# Designing a minibinder for a C-type lectin domain-containing protein

Target, a C-type lectin domain-containing protein from Characoidei (possibly a single domain): PNRKLPLLRAPQQEGWIYFSSSIYYVSTEKKNWTESRDDCRERGSVLLIINSREEQNFINMWRKYQEVWIGLGDSETEGVWKWVDGSELITGFWRAGEPNSKGDEDCVINEWNWADYPCNSQFNWICEKRIMTI

Starting binder: LSSGPVTKIILVFPERDEDGRPYYRIVLALARAVRDEDGEAYELQPLEEVRVPASDPEELRRVLREFERLAQ

The predicted pose of the binder on its target:
Amino acid sequence: PNRKLPLLRAPQQEGWIYFSSSIYYVSTEKKNWTESRDDCRERGSVLLIINSREEQNFINMWRKYQEVWIGLGDSETEGVWKWVDGSELITGFWRAGEPNSKGDEDCVINEWNWADYPCNSQFNWICEKRIMTI
Amino acid sequence: LSSGPVTKIILVFPERDEDGRPYYRIVLALARAVRDEDGEAYELQPLEEVRVPASDPEELRRVLREFERLAQ
């Protein structure tokens, strides 16, 4: 038997986790939203876009109790949430009572569903890269 | 092993070969969530490993579909 099992620590640096045609990286650092978005771009990926309940469930189970930036904000037009790919939010997975920030330039974290925070706050983040198409 | 549930996960490691060409090292593993003083981690037992050139999307699809099926 293998007595020395490897331990993949979250956040594991080099490994991405595969789910449903995409791979996901969790940062080891905390940065503001813009810095997080730019880091994902440097890795050939995007700050996480959540497109389905199944994806939301995966993120919650994989990263429970960890606050992470996702690629959603309302800085261009207050109250109009847009993903980093420019698409508008249609249906969100908000925590009860959210969004509730009263300031300008709010951005979205996941911690067992969504909450909004000032974009200059510092959190870990998740990058997503689609590695298969239909 | 300690008390967390065991699940199968698929890990993807973007790497480069000796000629600098990109490939994915794809690993199917049993994973058990553990928590210690350094935070959350997964104790892994690798089950299968395949290398797929990043330039071969058909093989990538085949491997990932098979690993998805095995992880059910």
């Amino acid at each position: 038997p293998n007595r020395k099992l490897p331990l993949l620590r979250a956040p594991q640096q080099e490994g991405w986790i595969y789910f449903s045609s995409s791979i996901y990286y969790v940062s080891t650092e905390k940065k503001n939203w813009t810095e997080s978005r730019d880091d994902c771009r440097e890795r050939g990926s995007v700050l996480l876009i959540i497109n389905s309940r199944e994806e939301q469930n995966f993120i919650n189970m994989w990263r429970k109790y960890q606050e992470v930036w996702i690629g959603l904000g309302d800085s261009e037009t207050e109250g109009v949430w847009k993903w980093v790919d420019g698409s508008e939010l249609i249906t969100g997975f908000w925590r009860a009572g959210e969004p509730n920030s009263k300031g300008d330039e709010d951005c979205v974290i996941n911690e067992w569903n969504w909450a909004d925070y000032p974009c200059n706050s510092q959190f870990n983040w998740i990058c997503e890269k689609r590695i298969m198409t239909i | 092993l300690s008390s967390g549930p065991v699940t199968k996960i698929i890990l993807v490691f973007p790497e480069r070969d000796e000629d600098g060409r990109p490939y994915y090292r794809i690993v199917l593993a049993l994973a058990r969530a553990v928590r210690d003083e350094d935070g959350e981690a997964y104790e892994l037992q690798p089950l299968e490993e395949v290398r797929v050139p990043a330039s071969d999307p058909e093989e990538l699809r085949r491997v990932l579909r098979e690993f998805e099926r095995l992880a059910q």

Every structure and binding outcome here is predicted, not measured.

## Round 1

Q: Binder Tyr42 pairs backbones with target Leu8 and rests on Trp62; binder Leu64 contacts target Tyr18, Ile131 and Met132. If we change tyrosine 42 to asparagine and leucine 64 to valine, should we expect improvement?

A: No, expect a decline. Asn42 only grazes target Pro6 and Leu7, and Val64 loses target Ile131. Both smaller side chains probably bury less hydrophobic surface.

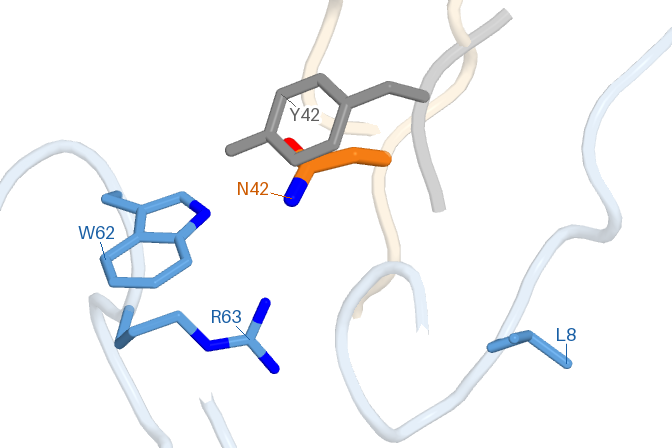
Tyrosine 42 to asparagine near target Leu8, Trp62 and Arg63, with the old side chain gray, the new orange and the target blue. Each close-up shows one of several predicted models, with close polar atoms joined by dashes; the text follows the consensus of the predictions, so the two can differ.

## Round 2

Q: Binder Val12 pairs backbones with target Trp16 and touches Ile23; binder Glu43 touches target Leu5. Is a colleague right that valine 12 to alanine with glutamate 43 to aspartate weakens binding?

A: Yes, predicted binding is far poorer. Ala12 keeps its partners, Asp43 meets target Leu7, and the binder shifts. Shorter side chains may fit less snugly.

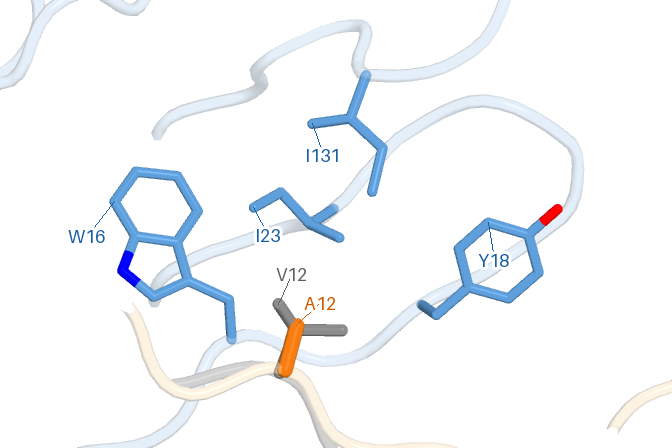
Valine 12 to alanine near target Trp16, Tyr18, Ile23 and Ile131.

## Round 3

Q: Binder Leu44 pairs backbones with target Pro6 and touches Leu8; Leu60, in the binder's helix, touches target Ile131. With leucine 44 to isoleucine and leucine 60 to isoleucine, would the grip loosen?

A: No, the modelled grip tightens, and both changes stay. Ile44 keeps the same contacts, and isoleucine's branching may suit its strand. Target Ile131 gains binder Tyr24 but loses Leu64 and barely meets Ile60, so contacts alone explain little.

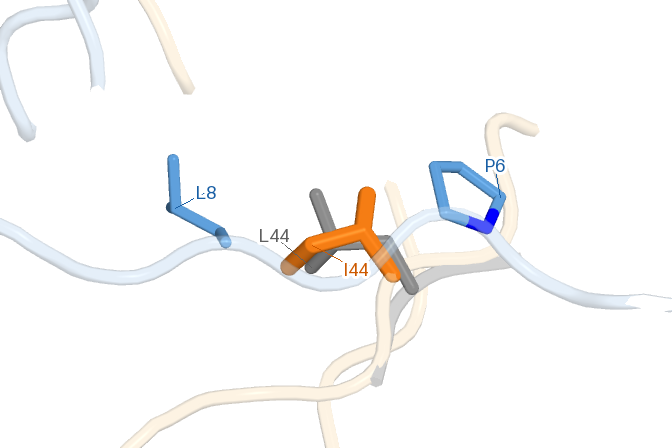
Leucine 44 to isoleucine near target Pro6 and Leu8.

## Round 4

Q: Binder Phe13 touches target Glu14 and Gly15, binder Pro14 touches target Trp16, and binder Tyr42 hydrogen-bonds to the backbones of target Leu8 and Trp62. Might phenylalanine 13 to tyrosine, proline 14 to glutamate and tyrosine 42 to tryptophan impair binding?

A: No, binding should improve, and all three carry forward. Tyr13 touches target Gln13 and Gly15. Glu14 hydrogen-bonds to target Trp16 and forms a salt bridge with Lys129. Trp42 spreads over target Met61 and Trp62. The charge pairing and the larger ring may both help.

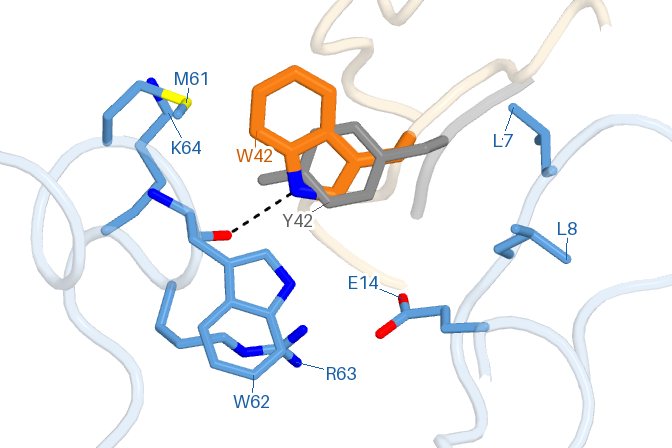
Tyrosine 42 to tryptophan near target Leu8, Met61 and Trp62.

## Round 5

Q: Binder Ile10 and Val12 pair backbones with target Tyr18 and Trp16; binder Trp42 covers target Met61 and Trp62. Are isoleucine 10 to leucine, valine 12 to proline and tryptophan 42 to isoleucine likely to harm binding?

A: Yes, severe harm is predicted, with no reliable bound structure. Proline lacks a backbone NH and may disrupt strand pairing, while losing the ring could add to the damage.

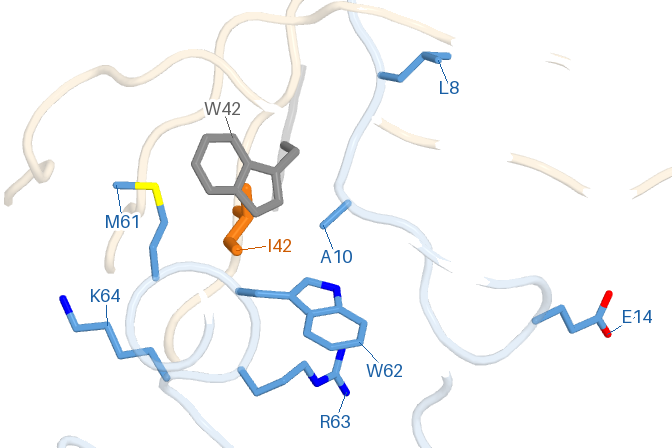
Tryptophan 42 to isoleucine near target Leu8, Met61 and Trp62.

## Round 6

Q: Binder Tyr24 touches target Ile131, binder Glu43 touches target Leu7, and binder Glu40 contacts target Lys64 and forms a backbone hydrogen bond with Arg9. Do tyrosine 24 to threonine, glutamate 40 to lysine and glutamate 43 to glutamine weaken or strengthen the grip?

A: They weaken it greatly in the model. The binder shifts, Thr24 loses contact, and Gln43 stays on target Leu7. Lys40 only brushes target Arg63, Lys64 and Gln66, where like charges may repel.

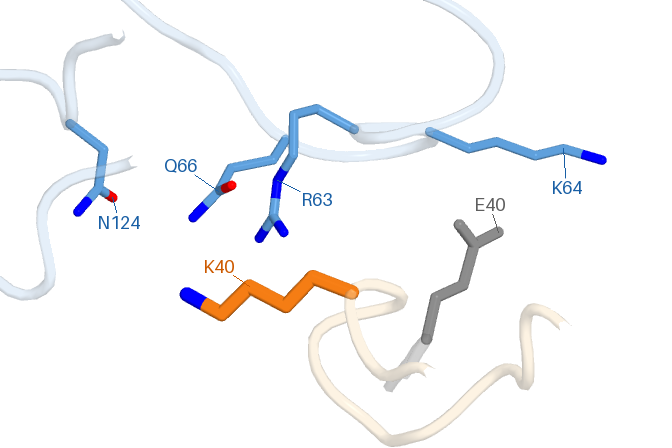
Glutamate 40 to lysine near target Arg63, Lys64 and Gln66, with the earlier binder overlaid on the new pose.

## Round 7

Q: Binder Asp36, in a loop, forms a salt bridge with target Arg9; binder Arg61 touches target Met132 and hydrogen-bonds to Thr133's backbone. Should we expect improvement from aspartate 36 to proline and arginine 61 to phenylalanine?

A: No, a decline is expected. Pro36 has no lasting contact, Phe61 lies against target Met132 and Ile134, and the binder shifts. The added hydrophobic contact apparently cannot replace the lost polar bonds.

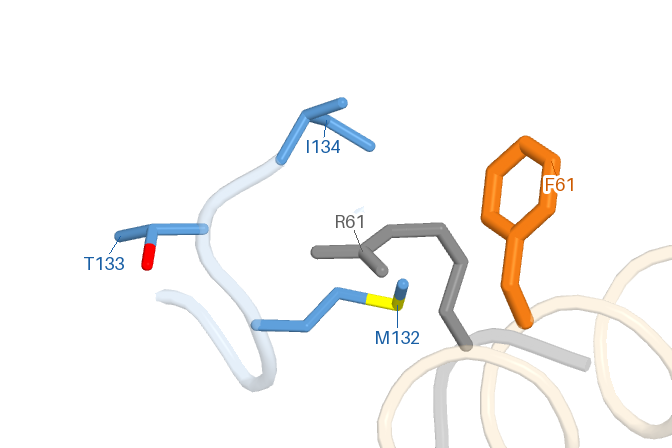
Arginine 61 to phenylalanine near target Met132, Thr133 and Ile134.

## Round 8

Q: Binder Ile10 pairs with target Tyr18, and binder Trp42 with target Leu8. Do isoleucine 10 to proline and tryptophan 42 to tyrosine give poorer binding, as a colleague suspects?

A: Yes, far poorer by prediction. Pro10 keeps its partner, but the binder moves, and Tyr42 leaves target Leu8, Met61 and Trp62 for Gln12. Tyrosine served here earlier, so proline straining the strand is a plausible contributor.

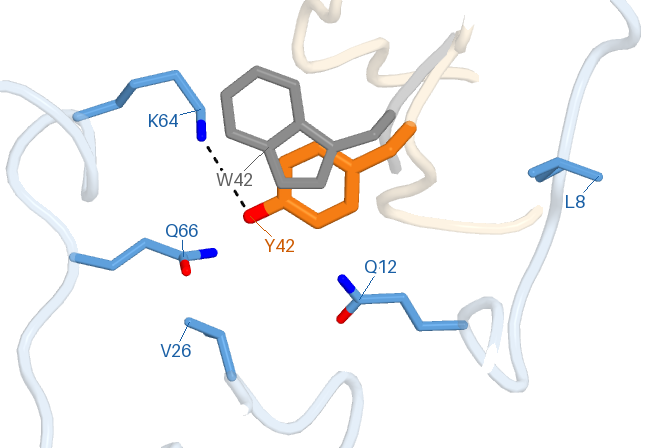
Tryptophan 42 to tyrosine near target Leu8 and Gln12, with the earlier binder overlaid on the new pose.

## Round 9

Q: Binder Val34 and Glu43, on separate strands, both touch target Leu7. Would valine 34 to arginine and glutamate 43 to glutamine loosen the grip?

A: No, it is predicted to tighten, and both are kept. Each still touches target Leu7, and Gln43 also hydrogen-bonds to target Leu5's backbone, perhaps securing that loop. Binder Thr7 and Ala31 now reach target Trp62. Gln43 also featured in round 6's decline, so its companions evidently matter.

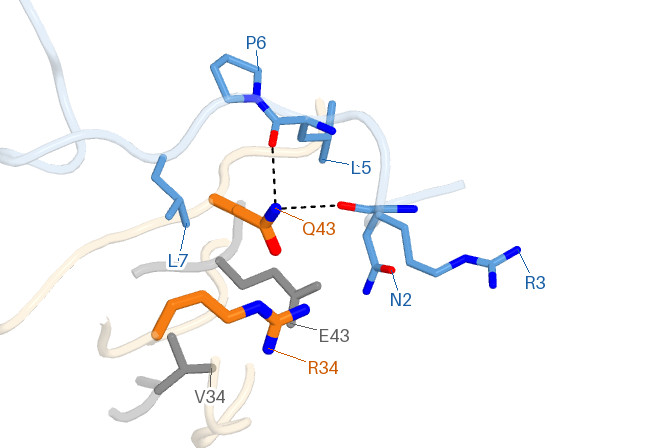
Glutamate 43 to glutamine and valine 34 to arginine near target Leu5, Pro6 and Leu7.

## Round 10

Q: Binder Val12 touches target Ile23 and Ile131, binder Ala41 touches target Leu7, and binder Leu64 contacts target Tyr18, Ile131 and Met132. Might valine 12 to isoleucine, alanine 41 to threonine and leucine 64 to tyrosine reduce binding?

A: Yes, much poorer binding is expected, and no convincing complex emerges. All three side chains grow, so crowding is plausible.

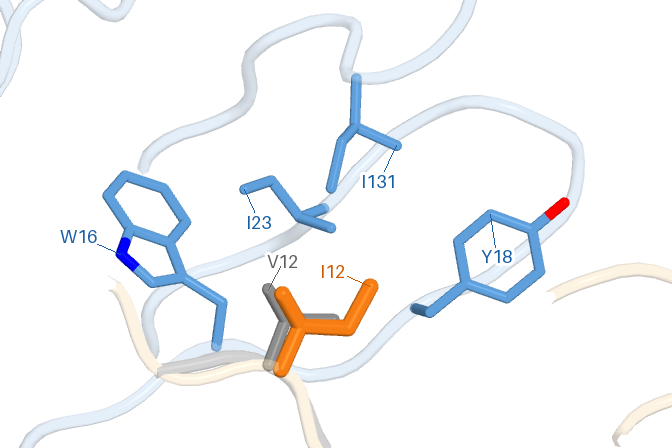
Valine 12 to isoleucine near target Trp16, Ile23 and Ile131, with the variant overlaid on the earlier pose.

## Round 11

Q: Binder Tyr13 lies on target Gly15; binder Arg32 has no consistent target contact. Are tyrosine 13 to serine and arginine 32 to threonine likely to be harmful?

A: Yes, the predicted harm is large. Ser13 only skims target Glu14 and Gly15, Thr32 makes no lasting contact, and binder Glu14 loses its hydrogen bond to target Trp16. Serine probably cannot cover the exposed glycine as a ring does.

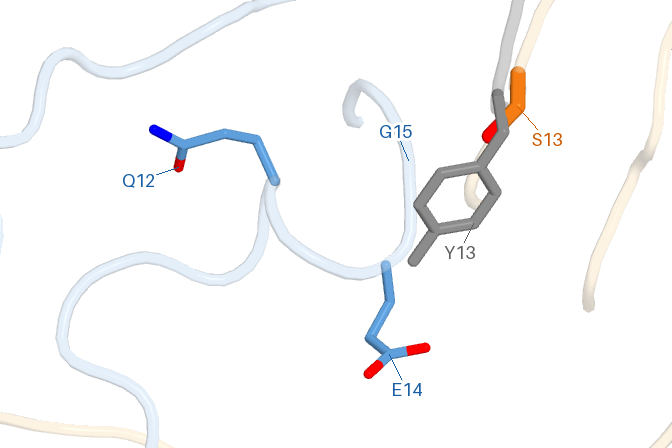
Tyrosine 13 to serine near target Gln12, Glu14 and Gly15.

## Round 12

Q: Binder Glu14 engages target Trp16 and Lys129; binder Glu40 contacts target Arg9 and Tyr65. Do glutamate 14 to tyrosine and glutamate 40 to methionine weaken or strengthen the grip?

A: They sharply weaken the computed grip. Tyr14 loses contact, and Met40 only grazes target Arg63 and Lys64. Removing acids near basic target residues is a likely cost.

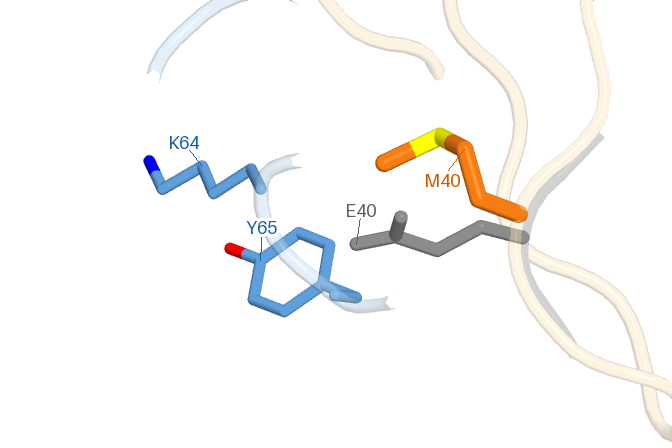
Glutamate 40 to methionine near target Lys64 and Tyr65, with the earlier binder overlaid on the new pose.

## Round 13

Q: Binder Ile60 and Leu64 share target Ile131, and Leu64 also touches target Tyr18 and Met132. Should we expect isoleucine 60 to leucine and leucine 64 to tyrosine to improve the binder?

A: No, expect a steep decline, with no dependable binding arrangement. Leu60 was tolerated at the start, so suspicion falls on Tyr64, possibly too bulky both here and in round 10.

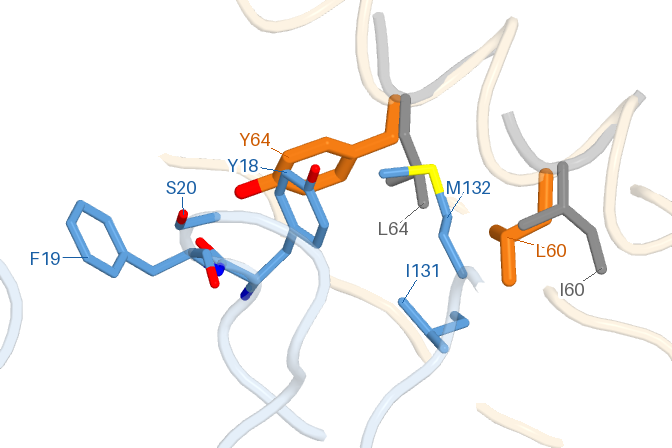
Leucine 64 to tyrosine and isoleucine 60 to leucine near target Tyr18, Ile131 and Met132, with the variant overlaid on the earlier pose.

## Round 14

Q: Binder Ile10 pairs with target Tyr18; binder Ala41 touches target Leu7. Is a colleague right that isoleucine 10 to methionine with alanine 41 to asparagine binds more poorly?

A: Yes, modelled binding falls greatly. Met10 keeps its contacts, but Asn41 loses target Leu7. A larger, polar side chain may fit badly against that leucine, though methionine could share the blame.

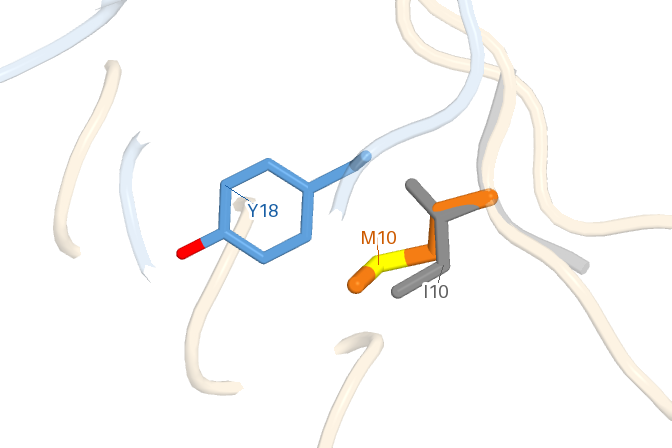
Isoleucine 10 to methionine beside target Tyr18.

## Round 15

Q: Binder Trp42 now rests on target Ala10, Pro11 and Trp62; binder Ile60 touches target Ile131. Would tryptophan 42 to isoleucine and isoleucine 60 to valine loosen the grip?

A: Yes, greatly, the model predicts. Val60 keeps its contact, but Ile42 retains only backbone pairing with target Leu8. Binder Thr7 and Ile9 also lose target Trp62, suggesting that the large ring supports this whole patch.

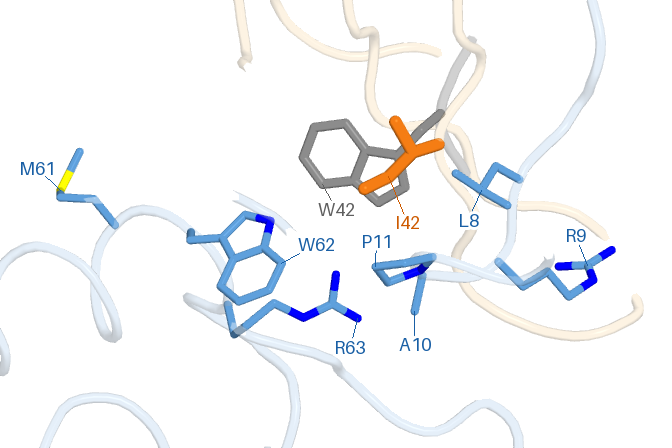
Tryptophan 42 to isoleucine near target Leu8, Ala10, Pro11 and Trp62.

## Round 16

Q: Binder Arg32 has no regular target partner, binder Glu40 contacts target Arg9 and Tyr65, and binder Gln43 holds target Leu5 and Leu7. Might arginine 32 to glutamate, glutamate 40 to aspartate and glutamine 43 to tyrosine impair binding?

A: Yes, poorer binding is expected. Glu32 brushes target Leu7, Asp40 forms a salt bridge with target Arg63, and Tyr43 lies along target Leu7, Leu8 and Arg9. The target's loop pairs differently with the binder, and the lost hydrogen bond to target Leu5 may outweigh the gains.

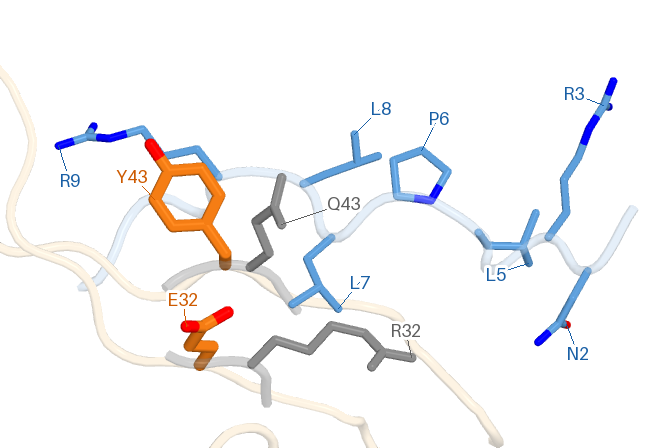
Glutamine 43 to tyrosine and arginine 32 to glutamate near target Leu5, Leu7, Leu8 and Arg9.

## What this target wants

The best design combines rounds 3, 4 and 9 and is predicted to bind far better than the start: LSSGPVTKIILVYEERDEDGRPYYRIVLALARARRDEDGEAWQIQPLEEVRVPASDPEEIRRVLREFERLAQ

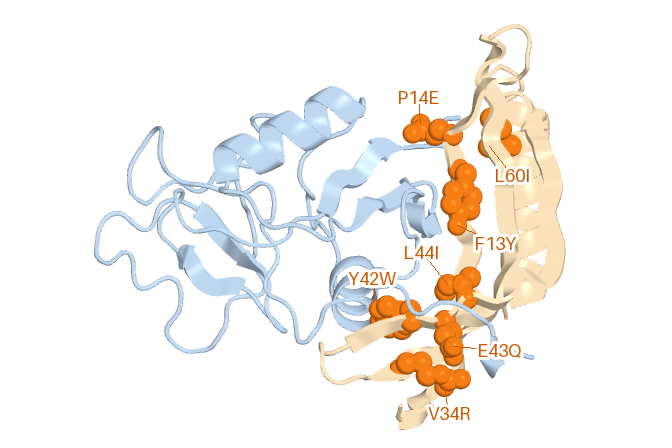
The final complex, with the target pale blue, the binder pale orange and changed side chains as orange spheres.

Changes always came in groups, so each position's preference is an inference. The predictions favor a binder strand paired with target Trp16 and Tyr18, carrying branched Ile10 and Val12, an aromatic ring at 13, and Glu14 facing target Lys129.

Along the target's N-terminal loop, they favor binder Trp42 pairing with target Leu8 and covering Trp62, flanked by the binder's small Ala41, acidic Glu40, hydrogen-bonding Gln43 and hydrophobic Ile44. Binder Arg34 rests on target Leu7, and binder Asp36 meets target Arg9. Around target Ile131 to Thr133, they favor binder Tyr24, aliphatic Ile60 and Leu64, and hydrogen-bonding Arg61.

They disfavor proline at binder positions 10 and 12, shrinking 13 or 42, enlarging 41, tyrosine at 64, and removing the acids at 14, 36 or 40.